User: What surface does this 82-residue minibinder cover on its target, a lipid/polyisoprenoid-binding YceI-like domain-containing protein from a Marinimicrobia bacterium?

Target: MKKFVFIALFGTIVSQELEITSSQIVYSGNHPLHAWTGVSTEASGSITYNEDSETGSVRIEVPLSSFDSKLSSRDSNMLYYTEALDYPTVVFQSSKVTVGRASAGIEGKLTFHGVTQPLRVTASFDKKNKIVKGDFSIRLSDFEVERPSLLFVKIDDDIAINFKFEFK

Starting binder: NEGEARTKLPREDAIAALAEFLGFDEDTAKEIVDTYLEAAREYLIENYGTDDLDPETYEYTEEEGQATFKRAMELLEERAAQ

Predicted structure:
């Protein structure tokens, strides 16, 4: 009995997978005449961490069709310019996660429009409420996305991204 | 080798673009576009010395478009202050 209890403990937890229960990703687009946001709640993926080593891993996938800017013609144009028929999802895959007391440094790669770029993000987390959130920006030109021009001015190359994940 | 692309400012297409991309209602989009056409007419008169060029069919370079944009924004700001 006591010997089997010790054996069971040796074969137990190496890392924890966090189940995502809700997601929100907000992009912010800009033009000198007006700014807008698009919101997705359909991001999915996996988050793991190991408290002993203070490391983890992240993989997130977001369908481009899940973004709602409250203007259907704008959402259709976004899908057109990002060529979403050929590249329907945005994917982030971590290569290194360093977990601190209330934040994590996340290094990885973002694939968007068939182009992969390095990305480094600092995320904050609240263990009591089980929330992870953060922000970063991308440049559409780094992903080879054509920027529509309105009244002689292209939309801003910089797209701000805000994310929030809840888990259990 | 290739020259820079030139752009026209057709009124109805510009109104539609503001509604479709930026979500302006029709009356607001018309006001913005008509202000842009005023700025464009001023630019063409100043740079070519004639009122014979049509601001909707003239083909603007990137530089000419930026100058027109700057003037249009000035006009929009002045009218908002009244």
């Amino acid at each position: 009995m006591k010997k089997f209890v010790f054996i069971a403990l040796f074969g137990t937890i190496v890392s924890q997978e966090l189940e995502i229960t809700s997601s929100q990703i907000v992009y912010s687009g800009n033009h000198p005449l007006h700014a807008w946001t698009g919101v997705s709640t359909e991001a999915s993926g996996s988050i793991t961490y190991n408290e002993d080593s203070e490391t983890g891993s992240v993989r997130i996938e977001v369908p481009l069709s899940s973004f709602d800017s409250k203007l259907s013609s704008r959402d259709s144009n976004m899908l057109y310019y990002t060529e979403a028929l050929d590249y329907p999802t945005v994917v982030f895959q971590s290569s290194k996660v360093t977990v601190g007391r209330a934040s994590a440094g996340i290094e990885g790669k973002l694939t968007f429009h068939g182009v992969t770029q390095p990305l480094r993000v600092t995320a904050s987390f609240d263990k009591k409420n089980k929330i992870v959130k953060g922000d970063f920006s991308i440049r559409l030109s780094d992903f080879e996305v054509e920027r529509p021009s309105l009244l002689f001015v292209k939309i801003d190359d910089d797209i701000a991204i805000n994310f929030k994940f809840e888990f259990k | 080798n290739e020259g820079e692309a030139r752009t026209k400012l057709p009124r109805e297409d510009a109104i539609a673009a503001l509604a479709e991309f930026l979500g302006f209602d029709e009356d607001t989009a018309k006001e913005i576009v008509d202000t842009y056409l005023e700025a464009a007419r001023e630019y063409l008169i100043e740079n070519y010395g004639t009122d014979d060029l049509d601001p909707e069919t003239y083909e603007y370079t990137e530089e000419e478009g930026q100058a027109t944009f700057k003037r249009a924004m000035e006009l929009l700001e002045e009218r908002a202050a009244q």

Advisor: It covers a largely hydrophobic surface formed by target H31, P32, L33, H34 and W36 and the loop carrying L150, L151, F152 and V153, beside a polar helical stretch with S73, R74 and N77. All structures and effects on binding here are computational predictions, not measurements.

User: What does E20L+Y36D do to the binder?

Advisor: It is predicted to bind far worse, so the starting design remains the baseline. Originally, E20 in helix 1 contacts target S73 and R74, and Y36 in helix 2 rests on target L151 and F152. The variant has no reliable pose. A charge against that greasy loop is plausibly costly, but either substitution could be responsible.

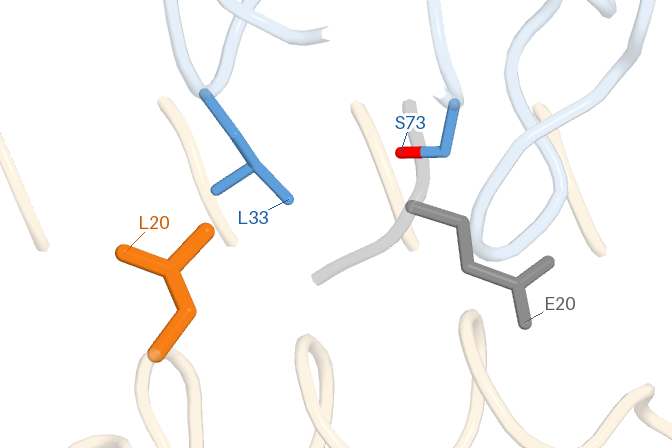
E20L overlaid on the earlier pose near target L33 and S73, with the old side chain gray, the new orange and target residues blue. Each close-up shows one of several predicted models, with close polar atoms joined by dashes; a bond that most other predictions lack is treated as absent in the text.

User: And E20N+Y36F at the same positions?

Advisor: This is a better predicted binder and becomes the baseline. N20 keeps the backbone hydrogen bonds to target S73 and R74, while F36 retains L151 but loses F152. Removing a charge or a hydroxyl may ease burial, though the contacts show no obvious gain.

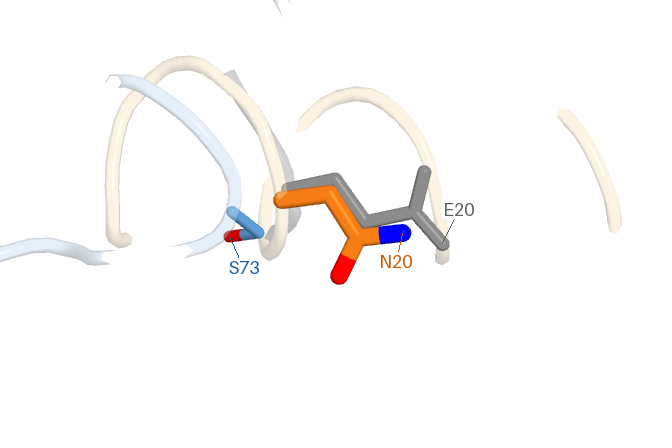
E20N beside target S73.

User: What about F24M?

Advisor: It underperforms in silico. F24, in the loop after helix 1, lies against target L33 and H34; methionine reaches only L33. Binder L22 gains a backbone hydrogen bond to H34 but loses L33. A flat ring probably bridges the pair better than a flexible chain.

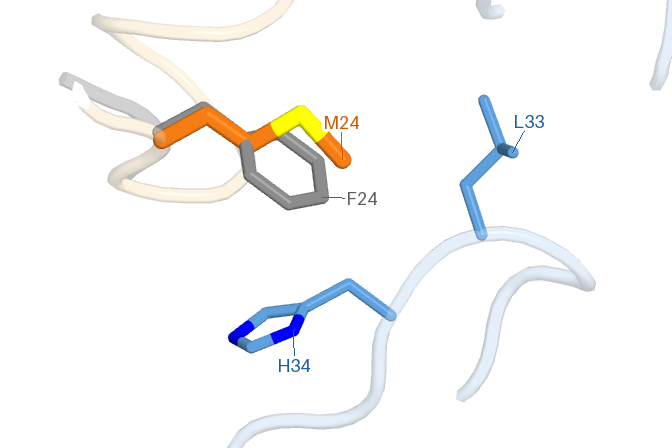
F24M with target L33 and H34.

User: How does F24L+I32V fare?

Advisor: It is predicted to bind more weakly. L24 keeps target H34 but loses L33, which V32 in helix 2 still touches. This again suggests a ring suits position 24, although valine may contribute.

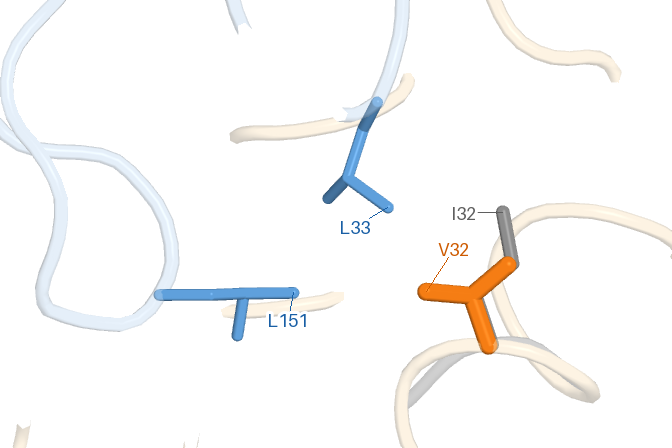
I32V near target L33 and L151.

User: What happens with A72M?

Advisor: It outperforms in silico and is carried forward. A72 in helix 3 has no consistent target contact, whereas methionine reaches L151. Binder L9 also gains L151 and F36 regains F152, while T7, T68 and M73 lose contacts. The longer nonpolar chain probably fills space beside L151.

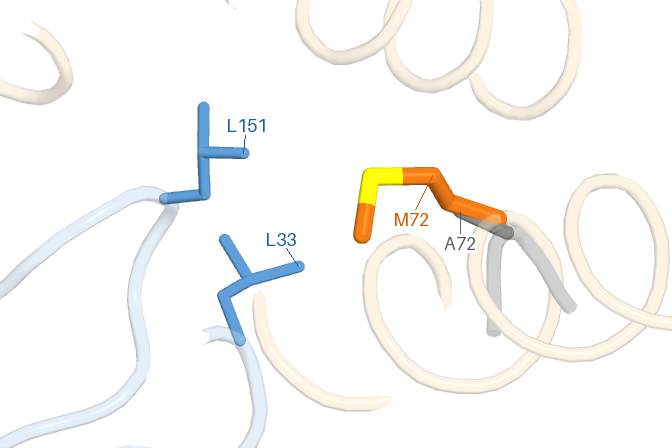
A72M with target L33 and L151.

User: And G23L+Q66Y?

Advisor: This is a far poorer predicted binder. Loop position 23 only grazes the target with either residue. Position 66 in helix 3 trades a faint touch on target F152 for packing against V153, and binder F21 loses its packing on R74. The turn may need glycine's flexibility, though that substitution is not isolated.

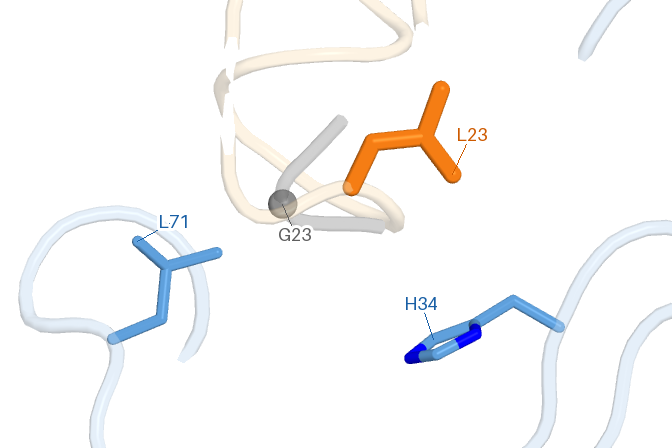
G23L near target H34 and L71.

User: What does N20Y do?

Advisor: It is predicted to impair binding. Tyrosine preserves the backbone hydrogen bonds to target S73 and R74 and adds packing against N77, so the contacts do not explain the decline.

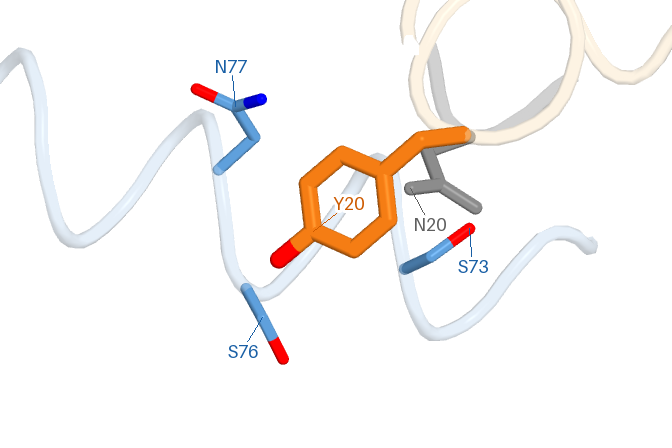
N20Y beside target S73, S76 and N77.

User: How about L9Y+A17I?

Advisor: The pair is predicted to bind worse. Y9, in the loop before helix 1, keeps target L151 and F152 and hydrogen-bonds to the L151 backbone. I17 turns a marginal touch on L150 into packing. However, binder L22 loses target H31, so the added bulk may displace helix 1.

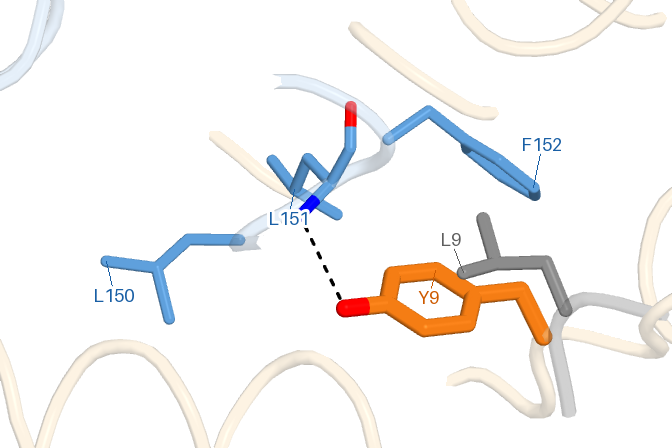
L9Y with target L150, L151 and F152.

User: And Q66I+F69Y?

Advisor: Predicted binding is about unchanged, and the baseline stays. Position 66 still only brushes target F152. Y69 in helix 3 keeps H31, L33, L151 and V153 but loses P32, suggesting that either ring can span both sides of the hydrophobic surface.

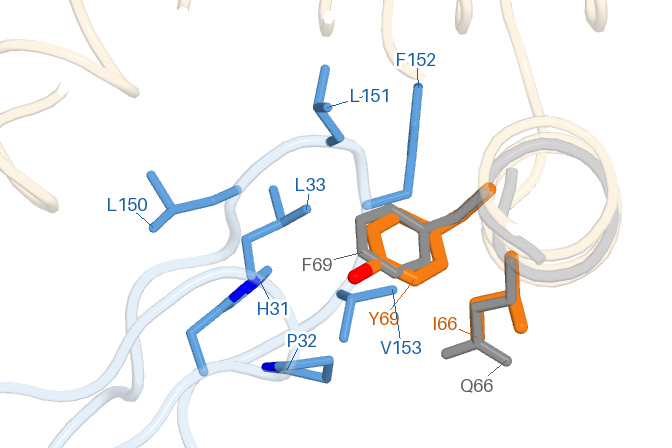
F69Y and Q66I with target H31, P32, L33 and L150 through V153.

User: What comes of L18Y+I32M?

Advisor: It is predicted to bind much more weakly. Position 18 in helix 1 switches from target L151 to L33 and L150, while M32 nearly loses L33. Binder F21 also stops packing on R74. Tyrosine may crowd this nonpolar region, but the two effects cannot be separated.

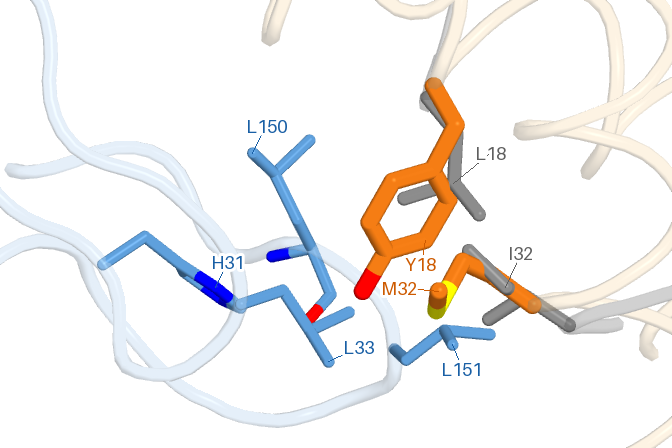
L18Y and I32M near target H31, L33, L150 and L151.

User: What about L22Y?

Advisor: It is a poorer predicted binder. L22, at the end of helix 1, nestles among target H31, L33, H34, W36 and L150. Tyrosine gains a backbone hydrogen bond to H34 but loses H31 and L33, and binder N20 detaches from S73 and R74. The larger, more polar ring seems to shift the helix.

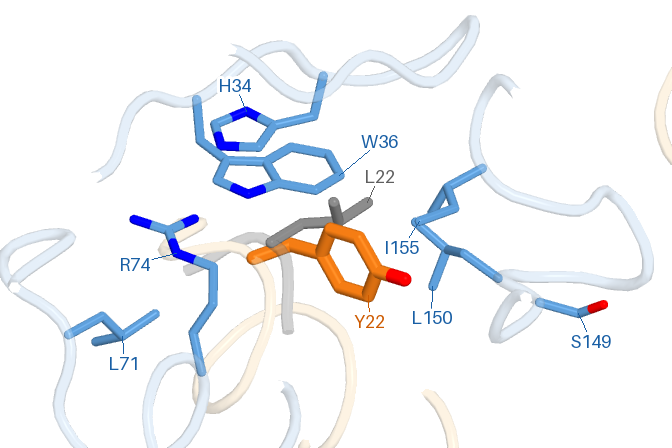
L22Y amid target residues including H34, W36, R74 and L150.

User: And L22F+I32V?

Advisor: It performs about equally in silico, leaving the baseline in place. F22 keeps all of leucine's partners and adds the backbone bond to target H34, while V32 retains L33. That points toward tyrosine's hydroxyl, more than its ring, as the difficulty at 22.

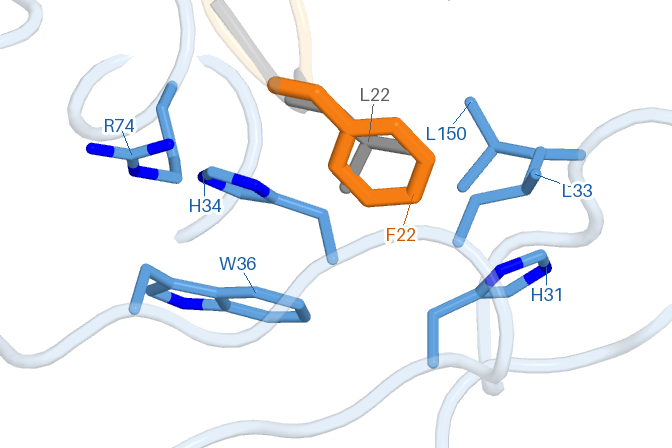
L22F among target H31, L33, H34, W36, R74 and L150.

User: What does reverting with F36Y do?

Advisor: Predicted binding stays much the same, so F36 remains. Both rings lie against target L151 and F152. This hints that E20N drives the gain from E20N+Y36F, although M72 is now present too.

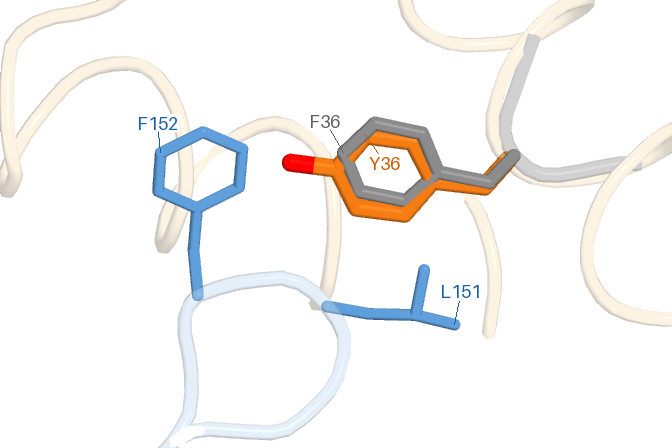
F36Y against target L151 and F152.

User: How does A14V+G23F fare?

Advisor: It underperforms heavily in silico. V14 in helix 1 packs against target L151, which alanine only skims, but binder L9 loses that contact. F23 hardly reaches L71, and binder N20 loses its backbone bond to R74. Both variants replacing G23 fare badly, implicating the turn without proving it.

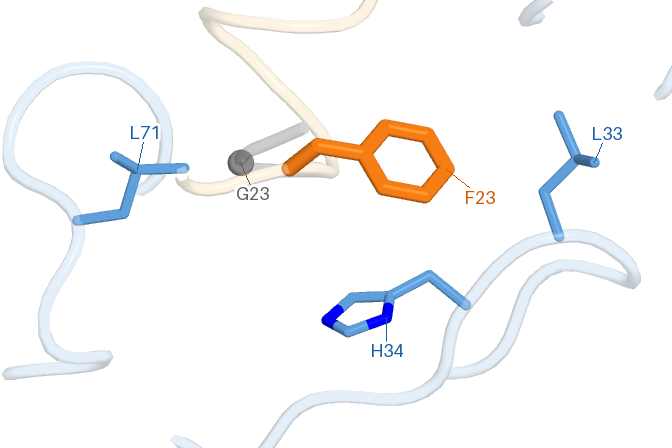
G23F near target L33, H34 and L71.

User: And A17I+F36L?

Advisor: This is predicted to impair binding. I17 makes only glancing contact, and L36 trades target F152 for L150. Binder L9 also loses F152, L18 loses L151 and F21 loses L150. The missing ring or the bulk at 17 could be unsettling the packing.

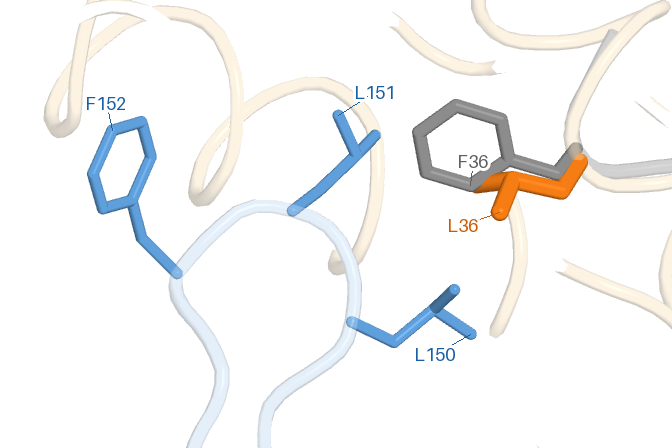
F36L with target L150, L151 and F152.

User: What about A16M+K30N?

Advisor: It is a comparable predicted binder and is not kept. Neither position, in helices 1 and 2 respectively, holds a lasting target contact before or after, which probably explains the tolerance despite small shifts around binder F21 and M73.

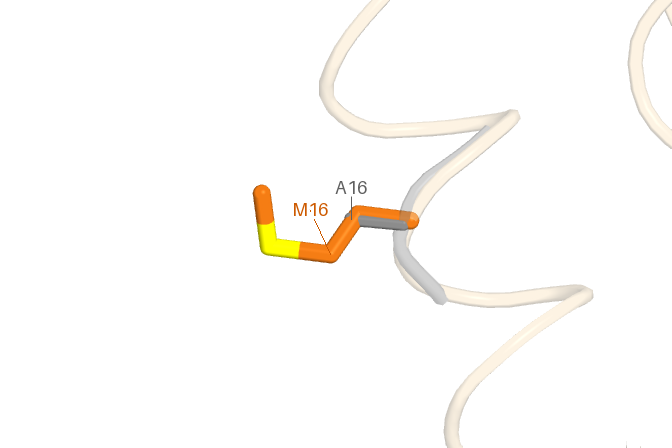
A16M, with no target residue near enough to show.

User: What happens with A14L+F36I?

Advisor: It is predicted to bind worse. I36 keeps target L151 and F152. L14 gains L151 as binder L9 loses it, and N20 loses its hydrogen bonds to target S73 and R74. As with A14V, enlarging position 14 may push helix 1 aside, though I36 could share the blame.

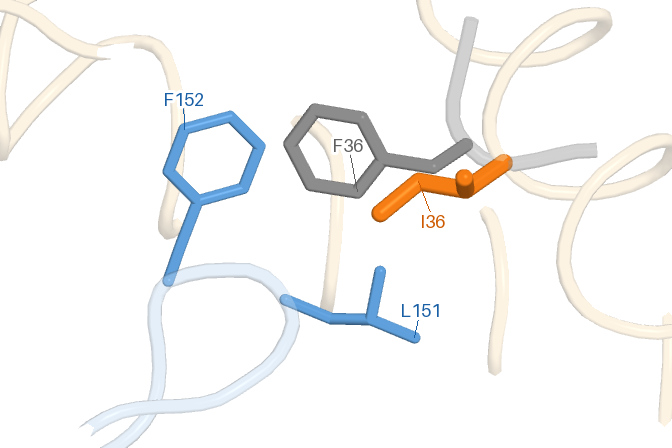
F36I beside target L151 and F152.

User: And L22H?

Advisor: It is predicted to bind more weakly. Histidine keeps target H34 and L150 but loses H31, L33 and W36, while binder N20 lets go of S73. Together with the tyrosine result, this suggests the pocket disfavors polar groups.

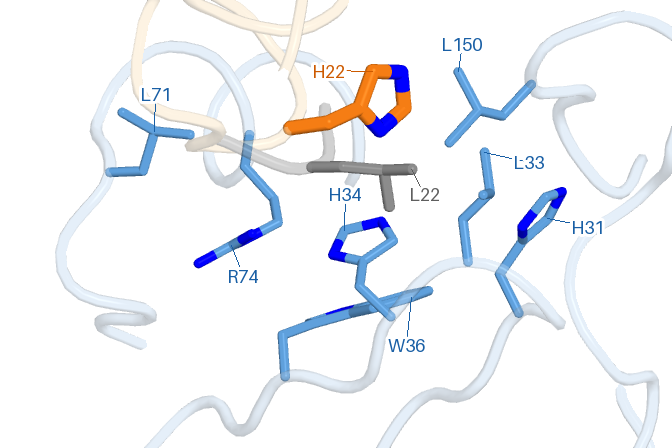
L22H among target residues including H31, L33, H34, W36 and L150.

User: Which design is best overall?

Advisor: The one carrying E20N+Y36F+A72M, a far better predicted binder than the start, with a confidently modelled interface.

Final binder: NEGEARTKLPREDAIAALANFLGFDEDTAKEIVDTFLEAAREYLIENYGTDDLDPETYEYTEEEGQATFKRMMELLEERAAQ

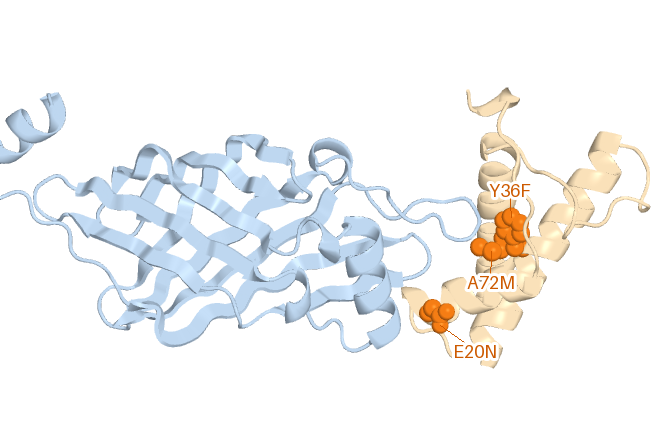
The final complex, with the target pale blue, the binder pale orange and side chains differing from the start as orange spheres.

User: What does this target want from a binder?

Advisor: The predictions favor nonpolar coverage of both hydrophobic patches. Around target L33 and H34, that means leucine or possibly phenylalanine at binder position 22, phenylalanine at 24, and isoleucine or possibly valine at 32. Around target L151 and F152, they favor L9, L18, an aromatic at 36 and methionine at 72, with an aromatic at 69 bridging the patches.

At the polar edge, asparagine is the preferred residue at 20, whose backbone bonds to target S73 and R74. Binder F21 and Y60 also carry contacts, though neither is varied.

The predictions argue against polar rings at 22 and tyrosine at 20. On the weaker evidence of paired substitutions, they also discourage a charge at 36, replacing G23, and enlarging 14, 17 or 18, where new contacts often come at the expense of existing ones.